Nanobody design against UPF0235 protein D3870_02840

A glycine just past the end of a helix marks the site considered here on UPF0235 protein D3870_02840, from Pseudomonadota. Both the complexes and the binding outcomes were computed, and none was measured.

Target sequence: MESPRLPNEAWCTPLPNGIRLAVQITPNAKKSEVIGVLGEALKIKLQAQPIEGRANEALVRYLAALFGVPKGAVTITQGLANRRKTVEITAHGVTMDGARQVLMPSGRE

Starting nanobody (VHH): QVQLQESGGGLVQPGGSLRLSCAASGSTSSILSMGWYRQPPGKQREWVATIAKAGFKLYADSVKGRFAISRDNAKNTVYLQMNDLKPEDTAVYYCNAKPPGGDSWGQGTQVTVSS

Predicted complex (target, then binder):
Amino acid sequence: MESPRLPNEAWCTPLPNGIRLAVQITPNAKKSEVIGVLGEALKIKLQAQPIEGRANEALVRYLAALFGVPKGAVTITQGLANRRKTVEITAHGVTMDGARQVLMPSGRE
Amino acid sequence: QVQLQESGGGLVQPGGSLRLSCAASGSTSSILSMGWYRQPPGKQREWVATIAKAGFKLYADSVKGRFAISRDNAKNTVYLQMNDLKPEDTAVYYCNAKPPGGDSWGQGTQVTVSS
Repeated sequence: MESPRLPNEAWCTPLPNGIRLAVQITPNAKKSEVIGVLGEALKIKLQAQPIEGRANEALVRYLAALFGVPKGAVTITQGLANRRKTVEITAHGVTMDGARQVLMPSGRE
Repeated sequence: QVQLQESGGGLVQPGGSLRLSCAASGSTSSILSMGWYRQPPGKQREWVATIAKAGFKLYADSVKGRFAISRDNAKNTVYLQMNDLKPEDTAVYYCNAKPPGGDSWGQGTQVTVSS
């Protein structure tokens, strides 16, 4: 594990009212799934056609379901047309520790 | 494909407590999070609390410190312990489950906080 020394890794940044995620998506997957962290981005496969609007909607829906927040709390702030995206989750109590629990399941060391 | 059944609502005095239960059945293995919403009289449904599959918990500011969400994975049941209840907590409480493809909702249970 490359960066265990920091409580926040480059893929996740704290915000006053939530978190910011750096993600890289791979559409056209059989199921939506967080693959892990590679470099400075969280790698996510999405069950969605590789079409901007559909992939973006699937990303928002998937992250909202993982955190259990309304879809309106999840916003793609950069990279709407790119596979590398910046996503903000703005909801009460969403923290980096919560993001690690939700997005980095028990295989994390 | 997920069925949700709430229970535990009722009439309670201000300052009192209630515990809501939500039993999930059907295709429960795909559920990523479960939680509670409520609809006060004449208002839109509002989010109350969430528990993610990994155990991470979130609360609306209006209930933080008074409500506690928990889960019994063996029973596929989520609970909402509601303490120090106030008249503004009066609402129909709905259980919510979020599989990857969309939300599932229960039928609701009425909570009334009144003298």

Residues are numbered sequentially along each chain, without an antibody scheme. The glycine is target Gly68, which follows the helix bearing Arg61 to Phe67. The site also takes in a loop at Ala91 to Val94 and a helix bearing Gly98, Gln101 and Val102. Every swap was in the binder, and each mutant was built on and compared with the current lead, initially the starting design.

Mutant 1. L32F, S33K and T50G altered CDR1 and CDR2. Binder Leu32 had rested against target Tyr62, Ala65 and Leu66, Ser33 had hydrogen-bonded to the Ala65 backbone, and Thr50 had lain against Gly68, bonding to its backbone. The mutant was much less likely to bind, by the model, and could not be placed reliably. Losing both hydroxyls that engaged the target backbone was a plausible cause.

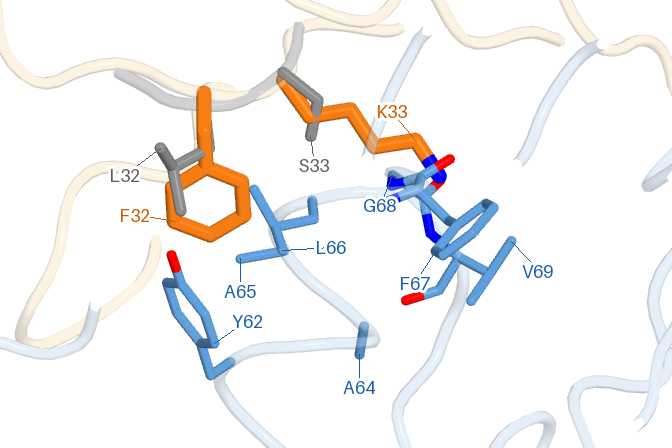
L32F and S33K, overlaid on the lead's pose near target Tyr62, Ala65 and Leu66, with old side chains gray, new ones orange and target residues blue. Only one of the repeated predictions is pictured each time, with dashes for its possible hydrogen bonds; the text follows the consensus of the predictions, so the two can differ.

Mutant 2. L32I and S33V put β-branched residues in place of the leucine on the target helix and the serine bonded to target Ala65. Predicted affinity decreased sharply, and the binding mode was uncertain. Valine cannot make serine's side-chain hydrogen bond, and isoleucine may have fitted the helix poorly.

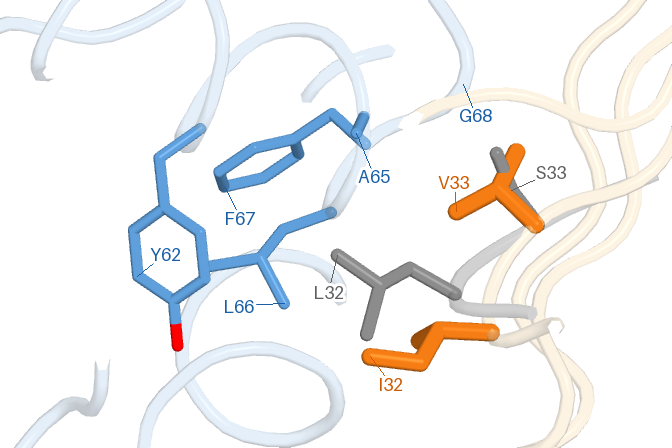
L32I and S33V, overlaid on the lead's pose beside target Tyr62, Ala65 and Leu66.

Mutant 3. S33F replaced the same serine, while L58I reshaped the CDR2 leucine lying on target Gly93 and Val94. The pair was predicted to be very damaging, leaving no dependable complex. A ring probably had little room so close to the target backbone, which left the effect of the milder isoleucine swap unknown.

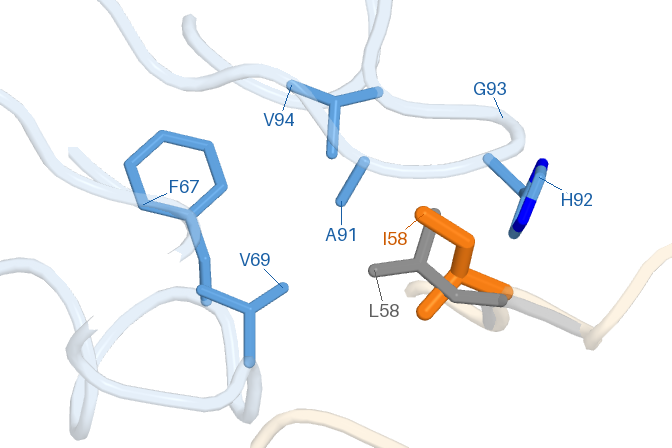
L58I, overlaid on the lead's pose near target Gly93 and Val94.

Mutant 4. Y59H changed a residue without lasting target contact, and K98I changed the CDR3 lysine resting on target Ala65 and Gly68. A far weaker binder was expected, with an unresolved position on the target. Isoleucine may have lacked lysine's reach, although Tyr59 could also have been supporting the nanobody's own structure.

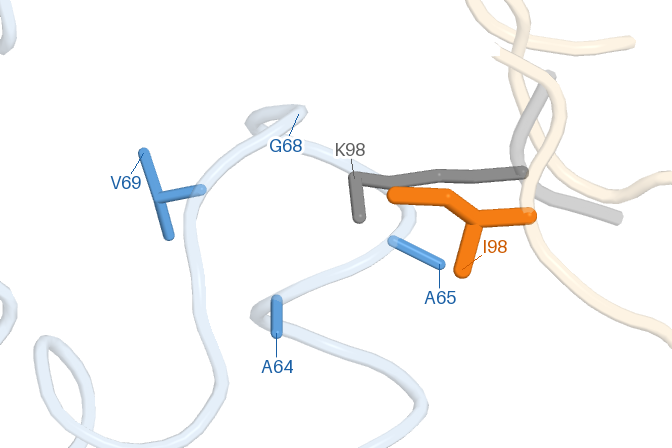
K98I beside target Ala65 and Gly68.

Mutant 5. A54R, P100A and D103E came together. Binder Ala54 had grazed target Gln101, Pro100 had brushed Arg61, and Asp103 had no regular partner. Predicted affinity increased, and this became the current lead. Arg54 hydrogen-bonded through its own backbone to target Gln101 and also bonded to the Met104 backbone. Ala100 settled against target Tyr62, Glu103 stayed clear, and Lys98 left Gly68. Arginine's long polar side chain and a CDR3 freed of one proline may both have helped.

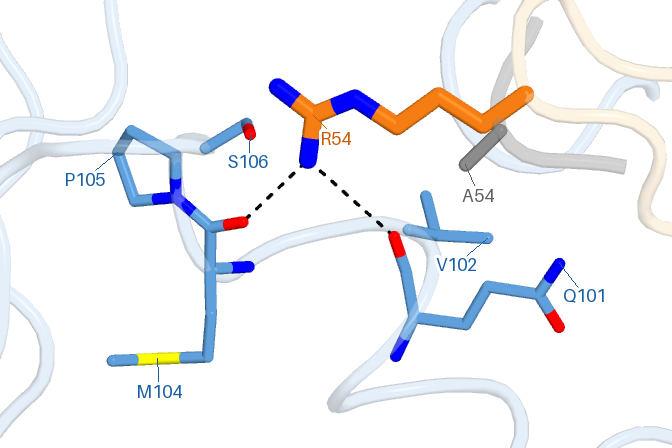
A54R near target Gln101, Val102 and Met104.

Mutant 6. L32Y, R54I and P99Y replaced the leucine on the target helix, the arginine bonded to target Gln101 and Met104, and a proline skimming Ala65. They were expected to reduce affinity greatly, and no trustworthy arrangement emerged. Possible reasons were extra bulk against the helix and the loss of arginine's polar tip.

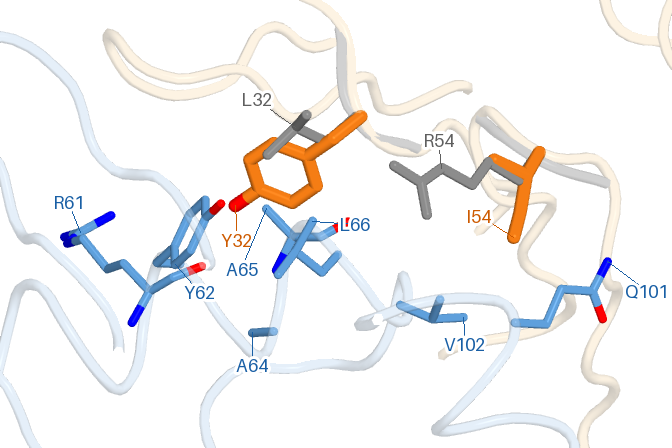
L32Y and R54I, overlaid on the lead's pose near target Tyr62, Ala65 and Gln101.

Mutant 7. L58N exchanged the leucine on target Gly93 and Val94, and G102T a glycine just reaching target Arg61. The mutant was expected to be a much weaker binder. Asn58 hydrogen-bonded to the backbone of target Phe67 and Gly68 instead, while Thr102 made no lasting contact. The new bonds probably failed to repay the lost hydrophobic packing, since an amide must give up water to form them.

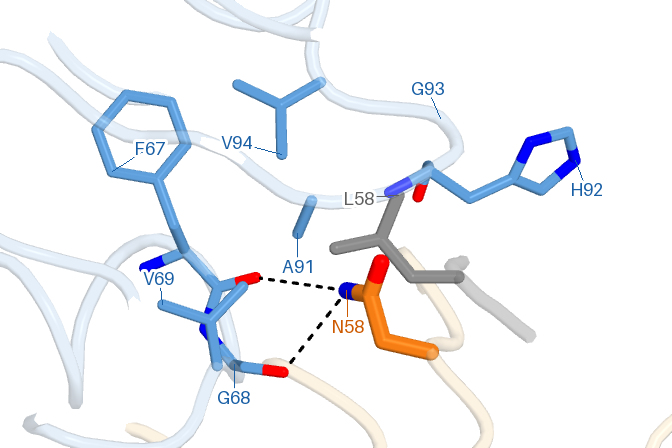
L58N among target Phe67, Gly68, Gly93 and Val94.

Mutant 8. S33I, F56Q and Y59S changed the serine bonded to target Ala65, the phenylalanine covering Val94, Gly98 and Val102, and a tyrosine at the edge of His92. Binding became far less likely, by the model, which found no convincing fit. Glutamine presumably made a poor cover for that nonpolar patch, and the serine's hydroxyl was gone as well.

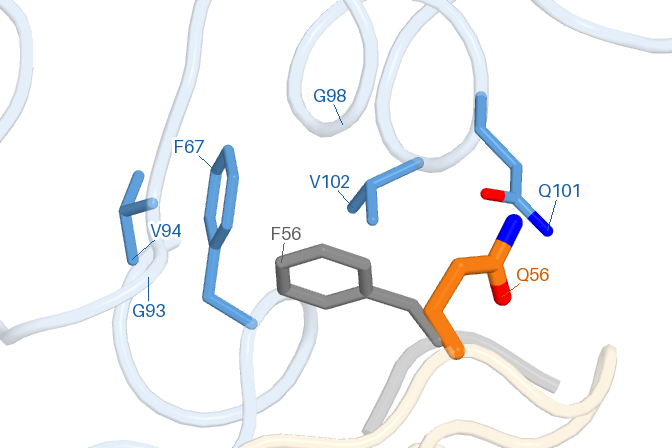
F56Q, overlaid on the lead's pose near target Val94, Gly98 and Val102.

Mutant 9. P99T and G102S changed CDR3 residues that lightly touched target Ala65 and Arg61, respectively. The swaps were predicted to be advantageous and were carried into the current lead. Both new residues kept the same faint contacts, so these did not explain the gain. A change in the loop's preferred shape was one possibility.

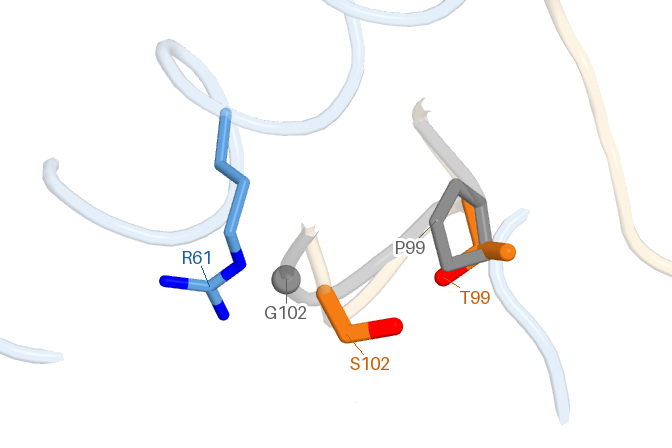
P99T and G102S, shown with target Arg61.

Mutant 10. K53R, R54N and L58N all fell in CDR2. Binder Lys53 had grazed target Glu109, Arg54 had bonded to Gln101 and leaned on Arg108, and Leu58 had covered Gly93 and Val94. Predicted affinity decreased steeply. Arg53 had no stable partner, Asn54 rested on target Val102, and Asn58 bonded to the Phe67 backbone and lay against Val69. Binder Phe56 moved from target Gly98 and Val102 to Gly93, and framework Asp61 stopped packing on His92. The whole loop seemed to have slipped off its hydrophobic footing.

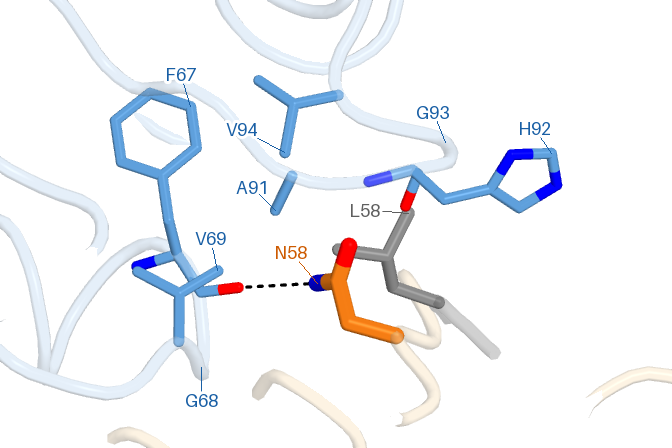
L58N with target Phe67, Val69, Gly93 and Val94.

Mutant 11. L32Y enlarged the leucine on target Tyr62, Ala65 and Leu66, and R54K replaced the arginine touching Gln101 and Arg108. This combination was predicted to be highly damaging. Tyr32 kept leucine's partners, while Lys54 bonded to target Gln101 and the Met104 backbone and lay against Val102. However, binder Phe56 lost target Val94, and Ala100 lost Tyr62. The larger ring may have displaced neighboring loops, though the lysine could not be excluded as the cause.

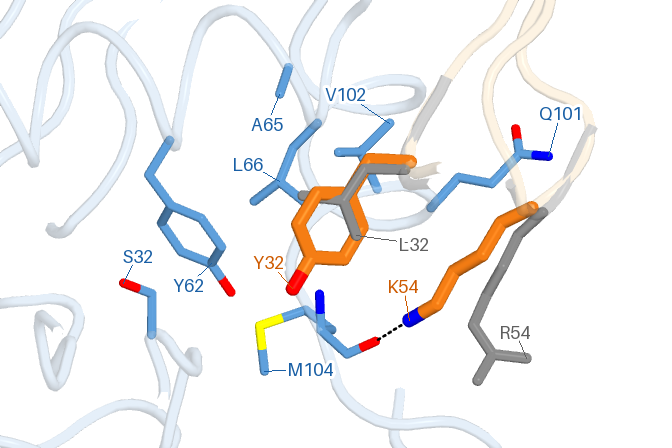
R54K and L32Y near target Gln101, Met104, Tyr62 and Leu66.

Mutant 12. S33Y and L58P replaced the serine bonded to target Ala65 and the leucine on Gly93 and Val94. The model rated binding much less likely and settled on no clear orientation. Tyrosine's hydroxyl probably sat too far out to substitute for serine's, and proline may have distorted the strand.

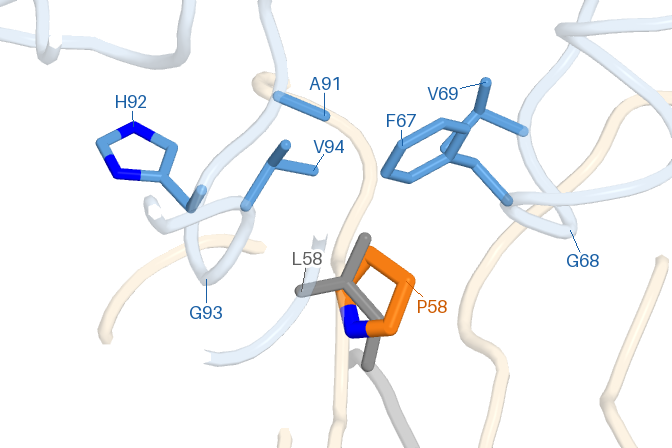
L58P, overlaid on the lead's pose near target Gly93 and Val94.

Mutant 13. K57L changed a lysine with no persistent target contact, and G101V a glycine brushing target Arg61. Together they were expected to enhance affinity, and the mutant became the current lead. Leu57 remained out of contact, Val101 only grazed target Gln47 and Arg61, and Phe56 lost Val94. The contacts offered no clear explanation, although valine may have stiffened CDR3.

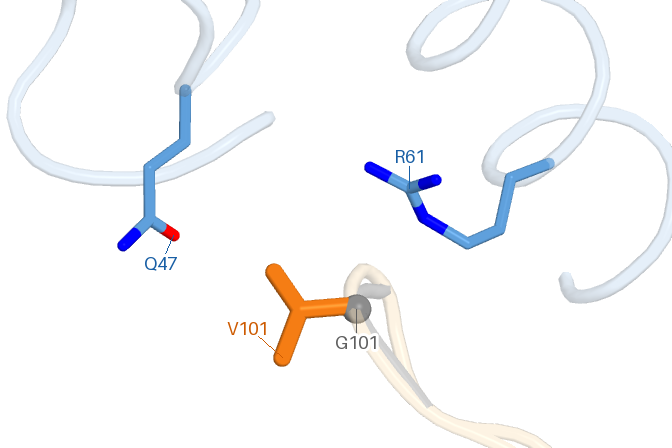
G101V beside target Gln47 and Arg61.

Mutant 14. T99F and V101E altered the threonine skimming target Ala65 and the valine near Gln47 and Arg61. They were predicted to be tolerated, with about the same affinity, and were not carried forward. Phe99 still only brushed target Ala65, Glu101 lightly touched Ser32, Gln47 and Arg61, and binder Lys98 regained Gly68. Both positions probably lay at the exposed rim, and the glutamate formed no salt bridge with the nearby arginine.

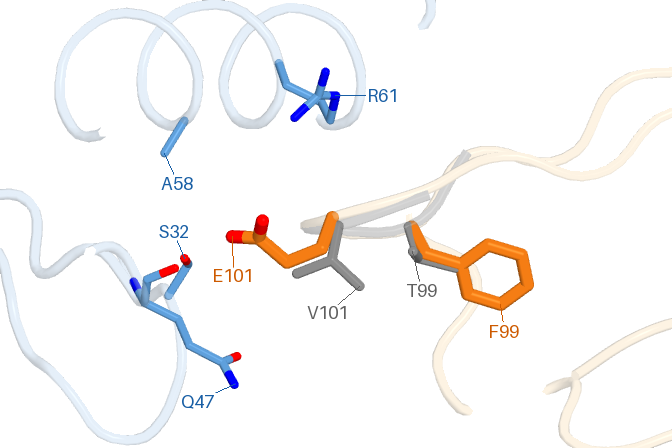
V101E and T99F, shown with target Ser32, Gln47 and Arg61.

Mutant 15. S33G removed the side chain bonded to target Ala65, and V101I lengthened the valine near Gln47 and Arg61. A considerably weaker binder was expected. Gly33 made only glancing contact with target Ala65, whereas Ile101 kept valine's light contacts. Since position 101 had accepted even glutamate, the missing hydrogen bond was the likelier cause, and crowding could hardly be blamed on glycine.

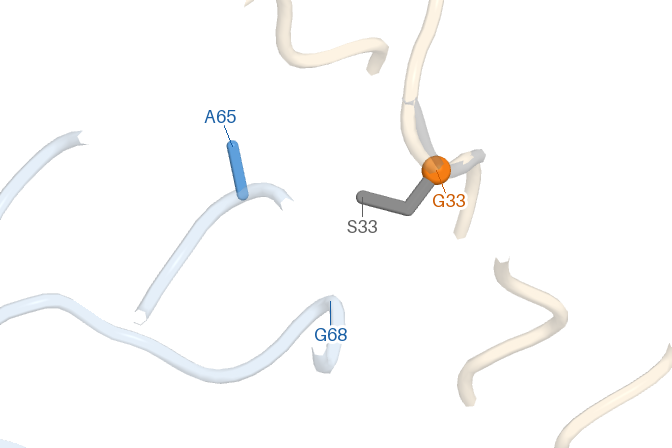
S33G beside target Ala65 and Gly68.

Mutant 16. L32A, T50D and L58Q replaced the leucine on the target helix, the threonine bonded to target Gly68, and the leucine on Gly93 and Val94. Predicted affinity decreased greatly, and the modeled complex was unreliable. Both leucines' nonpolar packing was presumably weakened, and aspartate would have brought a charge close to the target backbone.

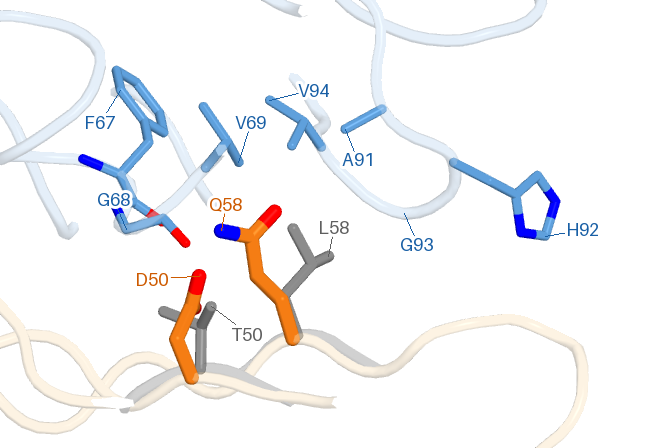
L58Q and T50D, overlaid on the lead's pose near target Gly68, Gly93 and Val94.

Mutant 13 was the best overall, carrying A54R, K57L, P99T, P100A, G101V, G102S and D103E. It was expected to be a much stronger binder than the start, and its interface was modeled with confidence.

Final sequence: QVQLQESGGGLVQPGGSLRLSCAASGSTSSILSMGWYRQPPGKQREWVATIAKRGFLLYADSVKGRFAISRDNAKNTVYLQMNDLKPEDTAVYYCNAKTAVSESWGQGTQVTVSS

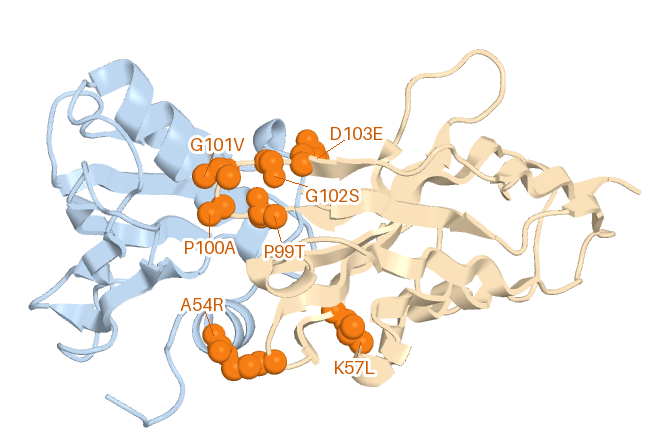
The final complex, with the target pale blue, the binder pale orange and side chains that differ from the start as orange spheres.

The predictions favored small hydroxyl-bearing residues against the target's exposed backbone, with binder Ser33 at Ala65 and Thr50 at Gly68. Around these they favored nonpolar packing: Leu32 on target Tyr62, Ala65 and Leu66, Phe56 on Phe67, Gly98, Gln101 and Val102, and Leu58 on Gly93 and Val94. Binder Arg54 supplied a long polar side chain, bonding to the target backbone at Gln101, Val102 and Met104. Binder Ala100 packed on target Tyr62 and bonded through its backbone to Arg61. Lys98 on target Ala65, framework Trp47 on Pro70 and Asp61 on His92 completed the interface.

The predictions argued against losing the hydroxyl at binder position 33 or 50, reshaping Leu32, replacing Arg54 or Lys98, and putting polar residues at 56 or 58. Because swaps always came in groups, these assignments remain inferences. They favored keeping that core intact and varying the CDR3 rim, at positions 99 to 103.